Interviewer: The target is a Death-on-curing family protein from Actinomycetota: MTRGRTVYVTLDQWIYVAAEVLGADAATIRRTANLNLIDSALHAPAAGFGEQDLYPDLITQAAVLCWHLVNNHGLPDGNKRCAFVATVVFLRRNNVEWIAPGTDDAVTTMVAVAAKQLDITGLAGWIRSHTT

The starting binder is a nanobody, numbered sequentially along its chain: QVQLVESGGGLVQPRGSLRLSCAASGFTFSSYVMSWYRQAPGKEREMVSTITPNGSGTNYSDSVKGRFTISRDNAKNTVYLHMNSLKPEDTAVYYCNAVNDKDRPWGQGTQVTVSS

Modelled complex:
């Protein structure tokens, strides 16, 4: 049984996020980003086989989104910041209330994701602790 | 001046249990991601488990899932690895690691030996 009501971050929405985070216009983001890698990361949360979703709960999907945006290296710089903001956007579009972490907590957690020390399971637990 | 000191290693029988501790000093412990790594003879160092600063996010390598539990006590600046159902394959030097945006210090390691 698939869950078809999740609102996913689109490529255009990600470009808007990246433009805001990086202080650039959308045309600059389109020229500098590897949009194939970004699009791959944006589709990862909806992955499945047959009628079974691979990531059925929203928090795990948010972690999948974040992890792939950090580690797919679609930008020359700013992947962690854009991934973090895109993850918050995903949660809010799905009516999940986000509780902002302390800055050191967020920065350190994203660094661990980028170093592949924190995997999707660990990241999901962390994201869940910042939701209601 | 950042220091990580592991303790609790030793010789243990198969199916036994052991608790490792890593005491931290010289930094704000609660702002670090903490990890346990291990290195067996002839093998590369591998990640065992990681825990986020607030303790809410944990992950484990496939080889230890269900047997090991990571925890932290930020009031005591200590991270733990509770090791259950130990196997000879768990024999290694276990290292504590701390990570933030500025540094990634390592402990000196503690030996765990699982043998009959």
């Amino acid at each position: 049984m698939t869950r078809g009501r999740t609102v996913y971050v689109t490529l255009d929405q990600w470009i808007y996020v990246a433009a805001e985070v990086l202080g650039a216009d959308a045309a600059t983001i389109r020229r500098t980003a590897n949009l194939n890698l970004i699009d791959s990361a944006l589709h990862a949360p909806a992955a499945g086989f047959g009628e079974q979703d691979l990531y059925p709960d929203l928090i795990t999907q948010a972690a999948v989104l974040c992890w792939h945006l950090v580690n797919n290296h679609g930008l020359p710089d700013g992947n962690k910041r854009c991934a973090f903001v895109a993850t918050v956007v995903f949660l809010r579009r799905n009516n999940v209330e986000w509780i902002a972490p302390g800055t050191d907590d967020a920065v350190t957690t994203m660094v661990a994701v980028a170093a592949k020390q924190l995997d999707i399971t660990g990241l999901a637990g962390w994201i869940r602790s910042h939701t209601t | 001046q950042v220091q990580l000191v592991e303790s609790g290693g030793g010789l243990v029988q198969p199916r036994g249990s052991l608790r490792l501790s890593c005491a931290a000093s010289g930094f704000t412990f609660s702002s670090y991601v903490m990890s346990w790594y291990r290195q067996a003879p002839g093998k590369e160092r591998e990640m065992v488990s990681t825990i986020t600063p607030n303790g809410s996010g944990t992950n484990y390598s496939d080889s230890v899932k269900g047997r090991f539990t990571i925890s932290r006590d930020n009031a005591k600046n200590t991270v733990y690895l509770h090791m259950n159902s130990l196997k000879p394959e768990d024999t290694a030097v276990y290292y504590c690691n701390a990570v933030n945006d500025k540094d990634r210090p390592w402990g000196q390691g503690t030996q765990v030996t699982v043998s009959s």

Designer: Every structure and binding outcome here is a computed prediction rather than a measurement.

Interviewer: The first round gives the binder's CDR3 proline in place of Val99 and serine in place of Asp101. What happens?

Designer: Predicted binding is reduced. Val99 grazed the target's Thr108, Val111 and Gln117, and Asp101 rested against its Val107. The nanobody now docks differently, with Pro99 against target His43 and Ala44. Proline may reshape the loop, but the starting design remains the current lead.

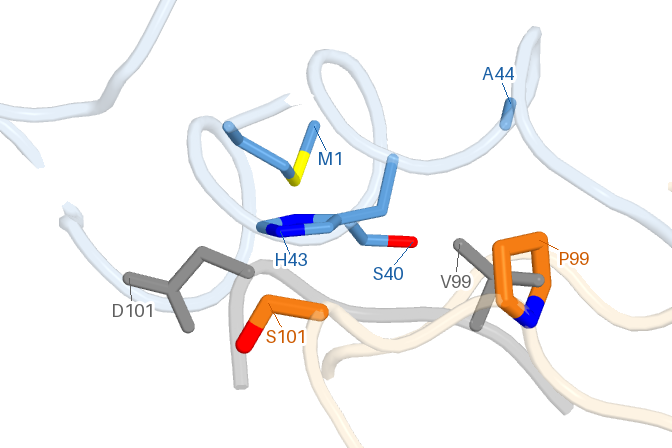
Proline at 99 and serine at 101 near target His43 and Ala44, with the old binder laid onto the new pose, old side chains gray, new ones orange and target residues blue. In every panel, a dashed line is a polar contact in that particular model; only those that persist from model to model count as bonds in the text.

Interviewer: What about alanine in place of Ser35 in CDR1, with isoleucine in place of Thr52 in CDR2?

Designer: The calculation strongly disfavors the pair, and no reliable pose emerges. Ser35 hydrogen-bonded to target Gln117, which alanine's side chain cannot do. Thr52 lay against target Leu118 and Trp126, where isoleucine may be too long.

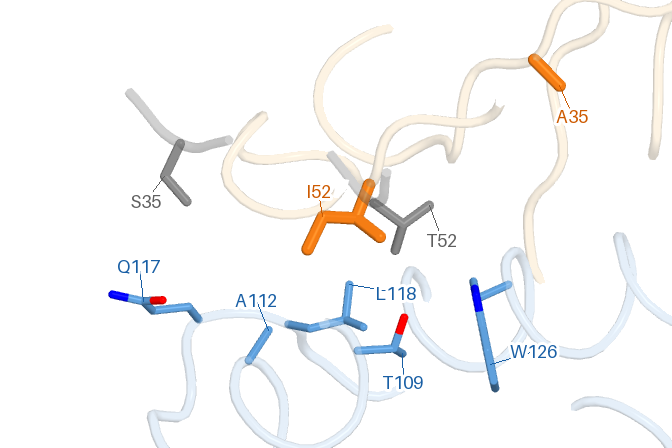
Isoleucine at 52 and alanine at 35, with target Gln117, Leu118 and Trp126.

Interviewer: And alanine in place of Gly57 in CDR2, with tyrosine in place of Asp101?

Designer: The modelled interaction gets much weaker, and the docking becomes uncertain. Gly57 skimmed the target's Leu118, Gly122, Gly125 and Trp126, so even a methyl group might crowd that spot. Asp101's contact with target Val107 is also in play, so the cause stays open.

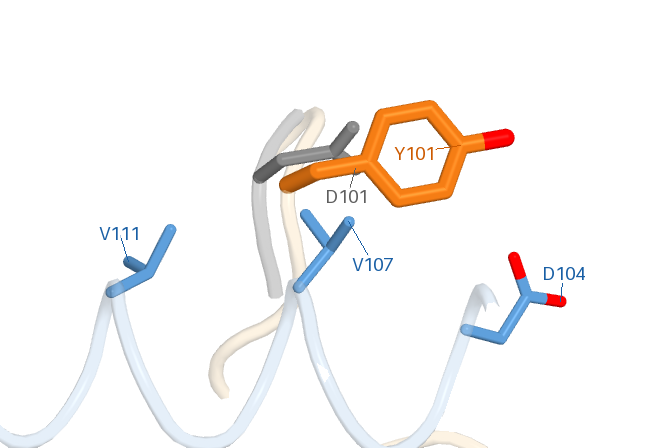
Tyrosine at 101, with target Asp104, Val107 and Val111.

Interviewer: Suppose alanine goes in place of both Ser56 and Gly57.

Designer: That is predicted to impair binding severely. The binder loses the hydroxyl that bonded to target Ser129, along with glycine's backbone freedom, and has no dependable placement. Either loss could upset this CDR2 turn.

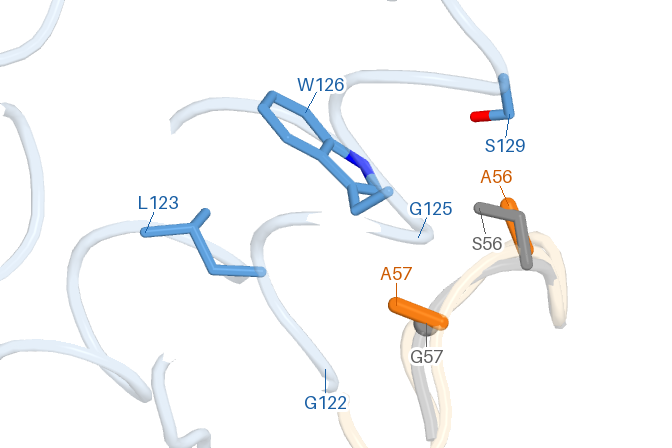
Alanines at 56 and 57 near target Gly122, Gly125 and Ser129, with the variant laid onto the earlier pose.

Interviewer: How does asparagine in place of Gly57 fare, with glutamine in place of Arg104 in CDR3?

Designer: Predicted binding falls sharply, leaving no trustworthy pose. Arg104 only brushed target Val111, Ala115 and Gln117. Asparagine can adopt some of glycine's unusual backbone angles, but it may be too bulky beside the target helix.

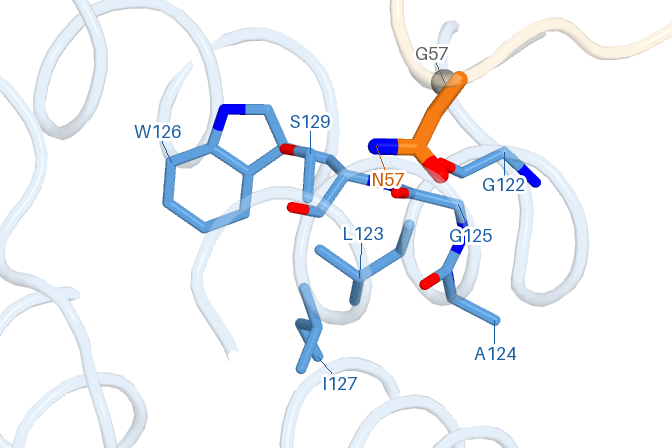
Asparagine at 57 near target Gly122, Gly125 and Trp126, with the variant laid onto the earlier pose.

Interviewer: Next, CDR2 takes leucine in place of Thr50 and tyrosine in place of Pro53.

Designer: The calculation disfavors this, and cannot place the binder with confidence. Thr50 nestled against target Gln117 and bonded to its backbone, which leucine's side chain cannot do. Pro53 sat against target Asp105 and Thr108, where a large ring may not fit.

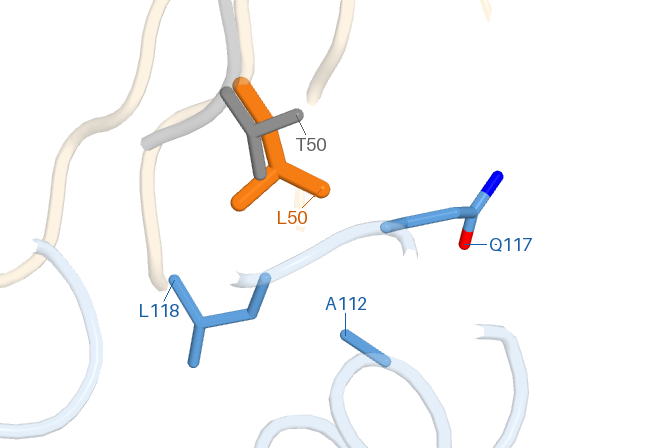
Leucine at 50, with target Ala112, Gln117 and Leu118.

Interviewer: What comes of proline in place of Gly57 and valine in place of Asn59?

Designer: They are predicted to destabilize the complex greatly, with no settled pose. Valine cannot reproduce Asn59's hydrogen bonds to the backbone of target Gln117 and Asp119, and proline restricts the turn. Every Gly57 replacement so far has fared badly, though always alongside another substitution.

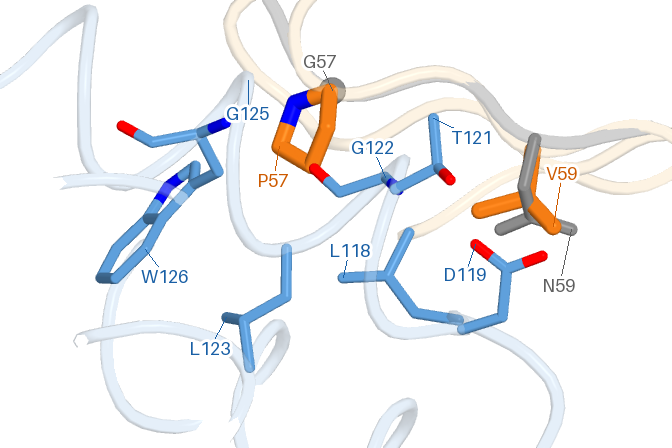
Valine at 59 and proline at 57 near target Leu118, Asp119 and Gly122, with the variant laid onto the earlier pose.

Interviewer: And arginine in place of Ser35, with leucine in place of Arg104?

Designer: The modelled interaction weakens greatly, and the binder's position is unresolved. Both original residues were near target Gln117, with Ser35 bonding to it. A long, charged arginine plausibly overfills the serine's space, though leucine may contribute.

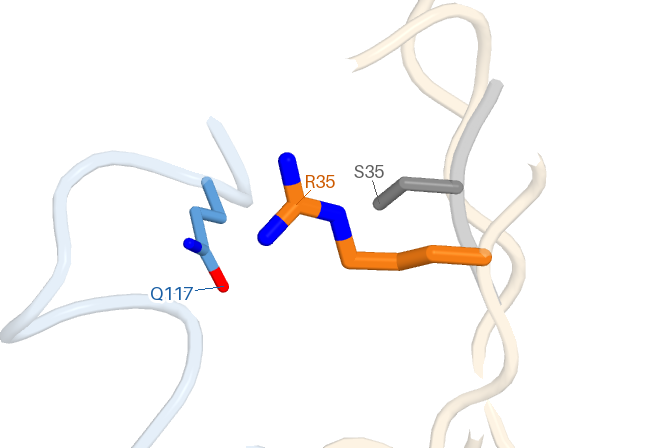
Arginine at 35, with target Gln117.

Interviewer: What about asparagine in place of Ser31 in CDR1, serine in place of Asn59 and threonine in place of Val99?

Designer: Predicted binding is greatly improved, and all three carry forward into the current lead. Asn31 keeps the backbone bond to target Thr108 and adds a hydrogen bond and packing with target Asp104. Ser59 gives up the bond to target Gln117 and some packing, but bonds to both backbone and side chain of target Asp119. Thr99, shaped like valine but bearing a hydroxyl, turns a glancing contact with Gln117 into a hydrogen bond. Any of them could drive the gain.

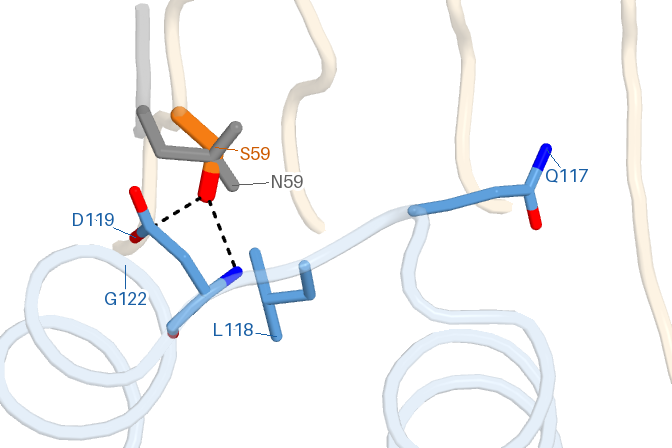
Serine at 59, with target Gln117, Leu118 and Asp119.

Interviewer: From there, CDR3 takes arginine in place of Asn97 and valine in place of Thr99.

Designer: This is predicted to impair binding. Both positions lose their hydrogen bonds to target Gln117, and the binder's Ser35 loses its bond too. That glutamine seems to prefer short polar partners.

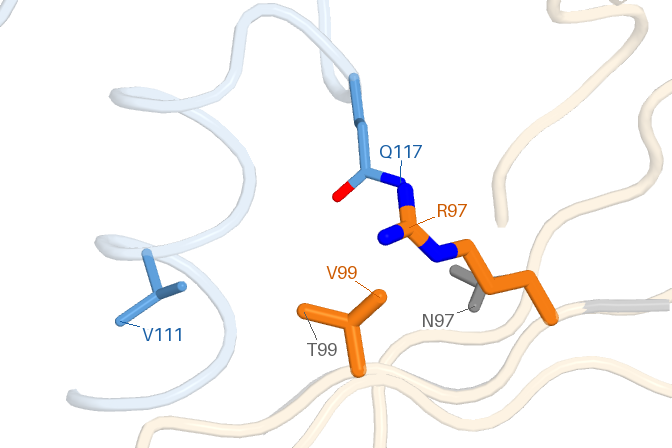
Valine at 99 and arginine at 97, with target Val111 and Gln117.

Interviewer: How about glycine in place of Ser35, and serine in place of both Thr58 and Thr99?

Designer: The calculation strongly disfavors them. Binder positions 35, 97 and 99 all stop bonding to target Gln117, and Pro53 leaves target Asp105. Position 58 stays lightly against target Asp119, Thr121 and Gly122. Ser99 still has a hydroxyl, so threonine's methyl may help orient it, or Gly35 may loosen the site.

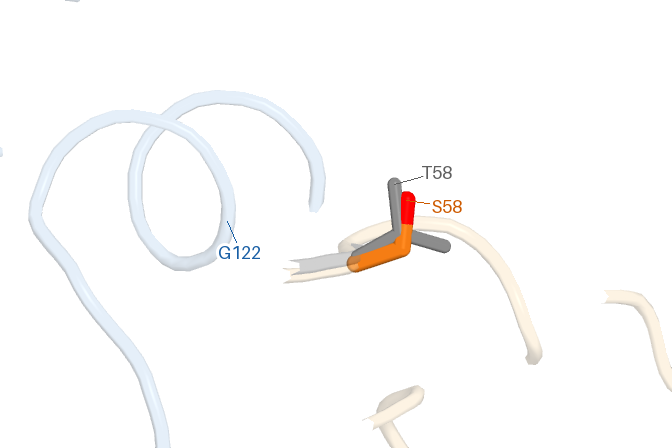
Serine at 58, with target Gly122.

Interviewer: And alanine in place of Ser59, with glycine in place of Asp101?

Designer: Predicted binding is much reduced. Ala59 trades the bonds to target Asp119 for packing against target Leu118, while Gly101 leaves target Val107. The binder's Asn97 and Thr99 also release Gln117, and its Asn100 leaves Thr108, suggesting that glycine slackens CDR3.

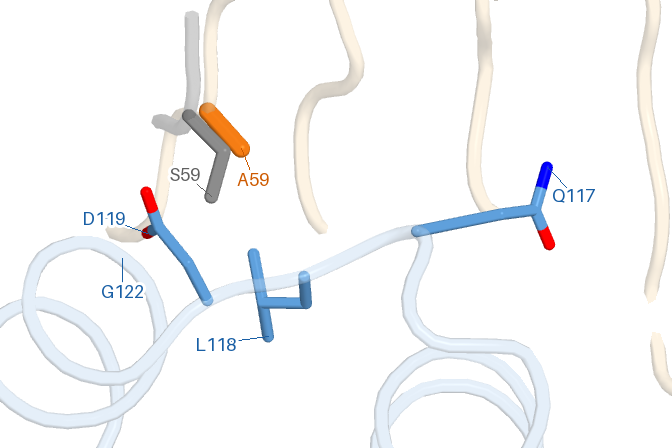
Alanine at 59, with target Leu118 and Asp119.

Interviewer: What follows from arginine in place of Pro53 and leucine in place of Asn100 in CDR3?

Designer: The complex is predicted to be far less stable, with no convincing pose. Both original residues lay against target Thr108, and Pro53 also met target Asp105. Arginine might seem suited to that acidic neighbor, but as with tyrosine, bulk and the loss of proline's rigidity may matter more.

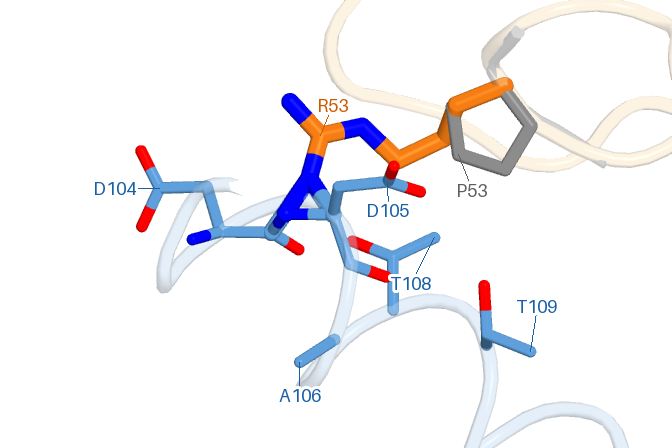
Arginine at 53, with target Asp104, Asp105 and Thr108.

Interviewer: Now take tyrosine in place of Asp101 and asparagine in place of Arg104.

Designer: The modelled interaction gets stronger, and both join the current lead. Tyr101 keeps the packing with target Val107, while binder Asn104 makes no lasting contact. Thr58 regains a backbone bond to target Gly122, though Ser35's bond to Gln117 and the packing of Asn31 and Pro53 against the target's aspartates disappear. The contacts don't clearly explain the gain, but removing a negative charge near target Asp104 may help. It also points suspicion at Ala57 in the third round.

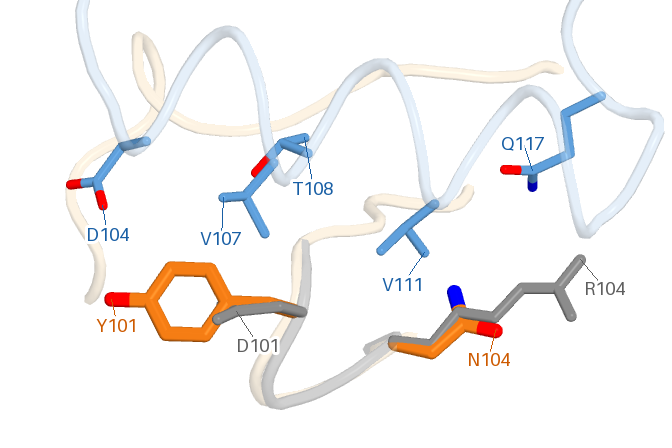
Tyrosine at 101 and asparagine at 104, with target Asp104, Val107 and Gln117.

Interviewer: What about lysine in place of Asn31 and valine in place of Thr52?

Designer: The calculation favors the pair, and the current lead takes both. Val52 keeps the contact with target Leu118 and Trp126, a hydrophobic patch that plausibly suits a threonine-sized, nonpolar residue. Lys31 loses the bonds to target Asp104 and Thr108, and binder Val33 slips off Thr108. However, Tyr101 now bonds to and leans on Asp104, and framework Met47 settles against target Gln117.

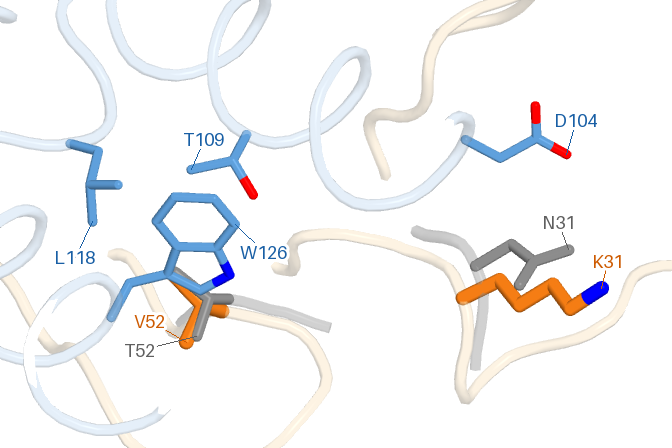
Valine at 52 and lysine at 31, with target Asp104, Leu118 and Trp126.

Interviewer: And threonine in place of Val52, with serine in place of Tyr101?

Designer: Predicted binding is reduced. Thr52 touches the same patch, but Ser101 loses tyrosine's hold on target Asp104, Val107 and Thr108, and Met47 leaves target Gln117. A new salt bridge from Lys31 to Asp104 and extra packing by Val33 and Ser59 apparently fail to compensate.

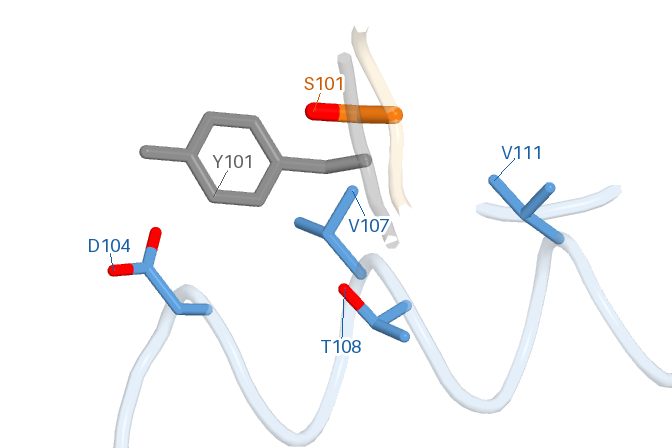
Serine at 101, with target Asp104, Val107 and Thr108.

Interviewer: Which design comes out best overall?

Designer: The one carrying Lys31, Val52, Ser59, Thr99, Tyr101 and Asn104. It has a confident modelled interface and is predicted to bind far better than the start: QVQLVESGGGLVQPRGSLRLSCAASGFTFSKYVMSWYRQAPGKEREMVSTIVPNGSGTSYSDSVKGRFTISRDNAKNTVYLHMNSLKPEDTAVYYCNATNYKDNPWGQGTQVTVSS

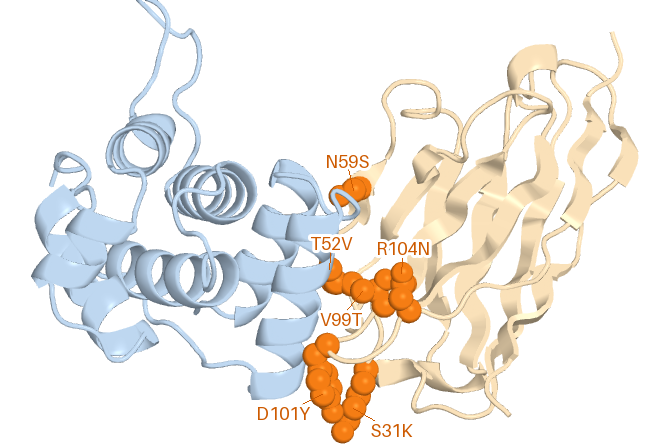
The whole final complex, with the target pale blue, the binder pale orange and side chains that differ from the start as orange spheres.

Interviewer: What does this target want from a binder?

Designer: The predictions favor polar partners around target Gln117, supplied by the binder's Thr50, Asn97, Thr99 and framework Tyr37, with Met47 packed alongside. They favor small hydrogen-bonding side chains in CDR2: Ser59 for target Asp119, and Asn54 and Ser56 for target Ser129. Compact, nonpolar Val52 suits target Leu118 and Trp126, while Tyr101 offers a ring and hydrogen bonding to the helix bearing target Asp104, Val107 and Thr108.

They disfavor replacing the binder's Gly57 or Ser35, adding bulk at 53 or 97, putting proline at 99 or glycine at 101, and stripping polar groups from 50, 56, 59 or 99. Because substitutions always came in groups, each of these preferences is an inference.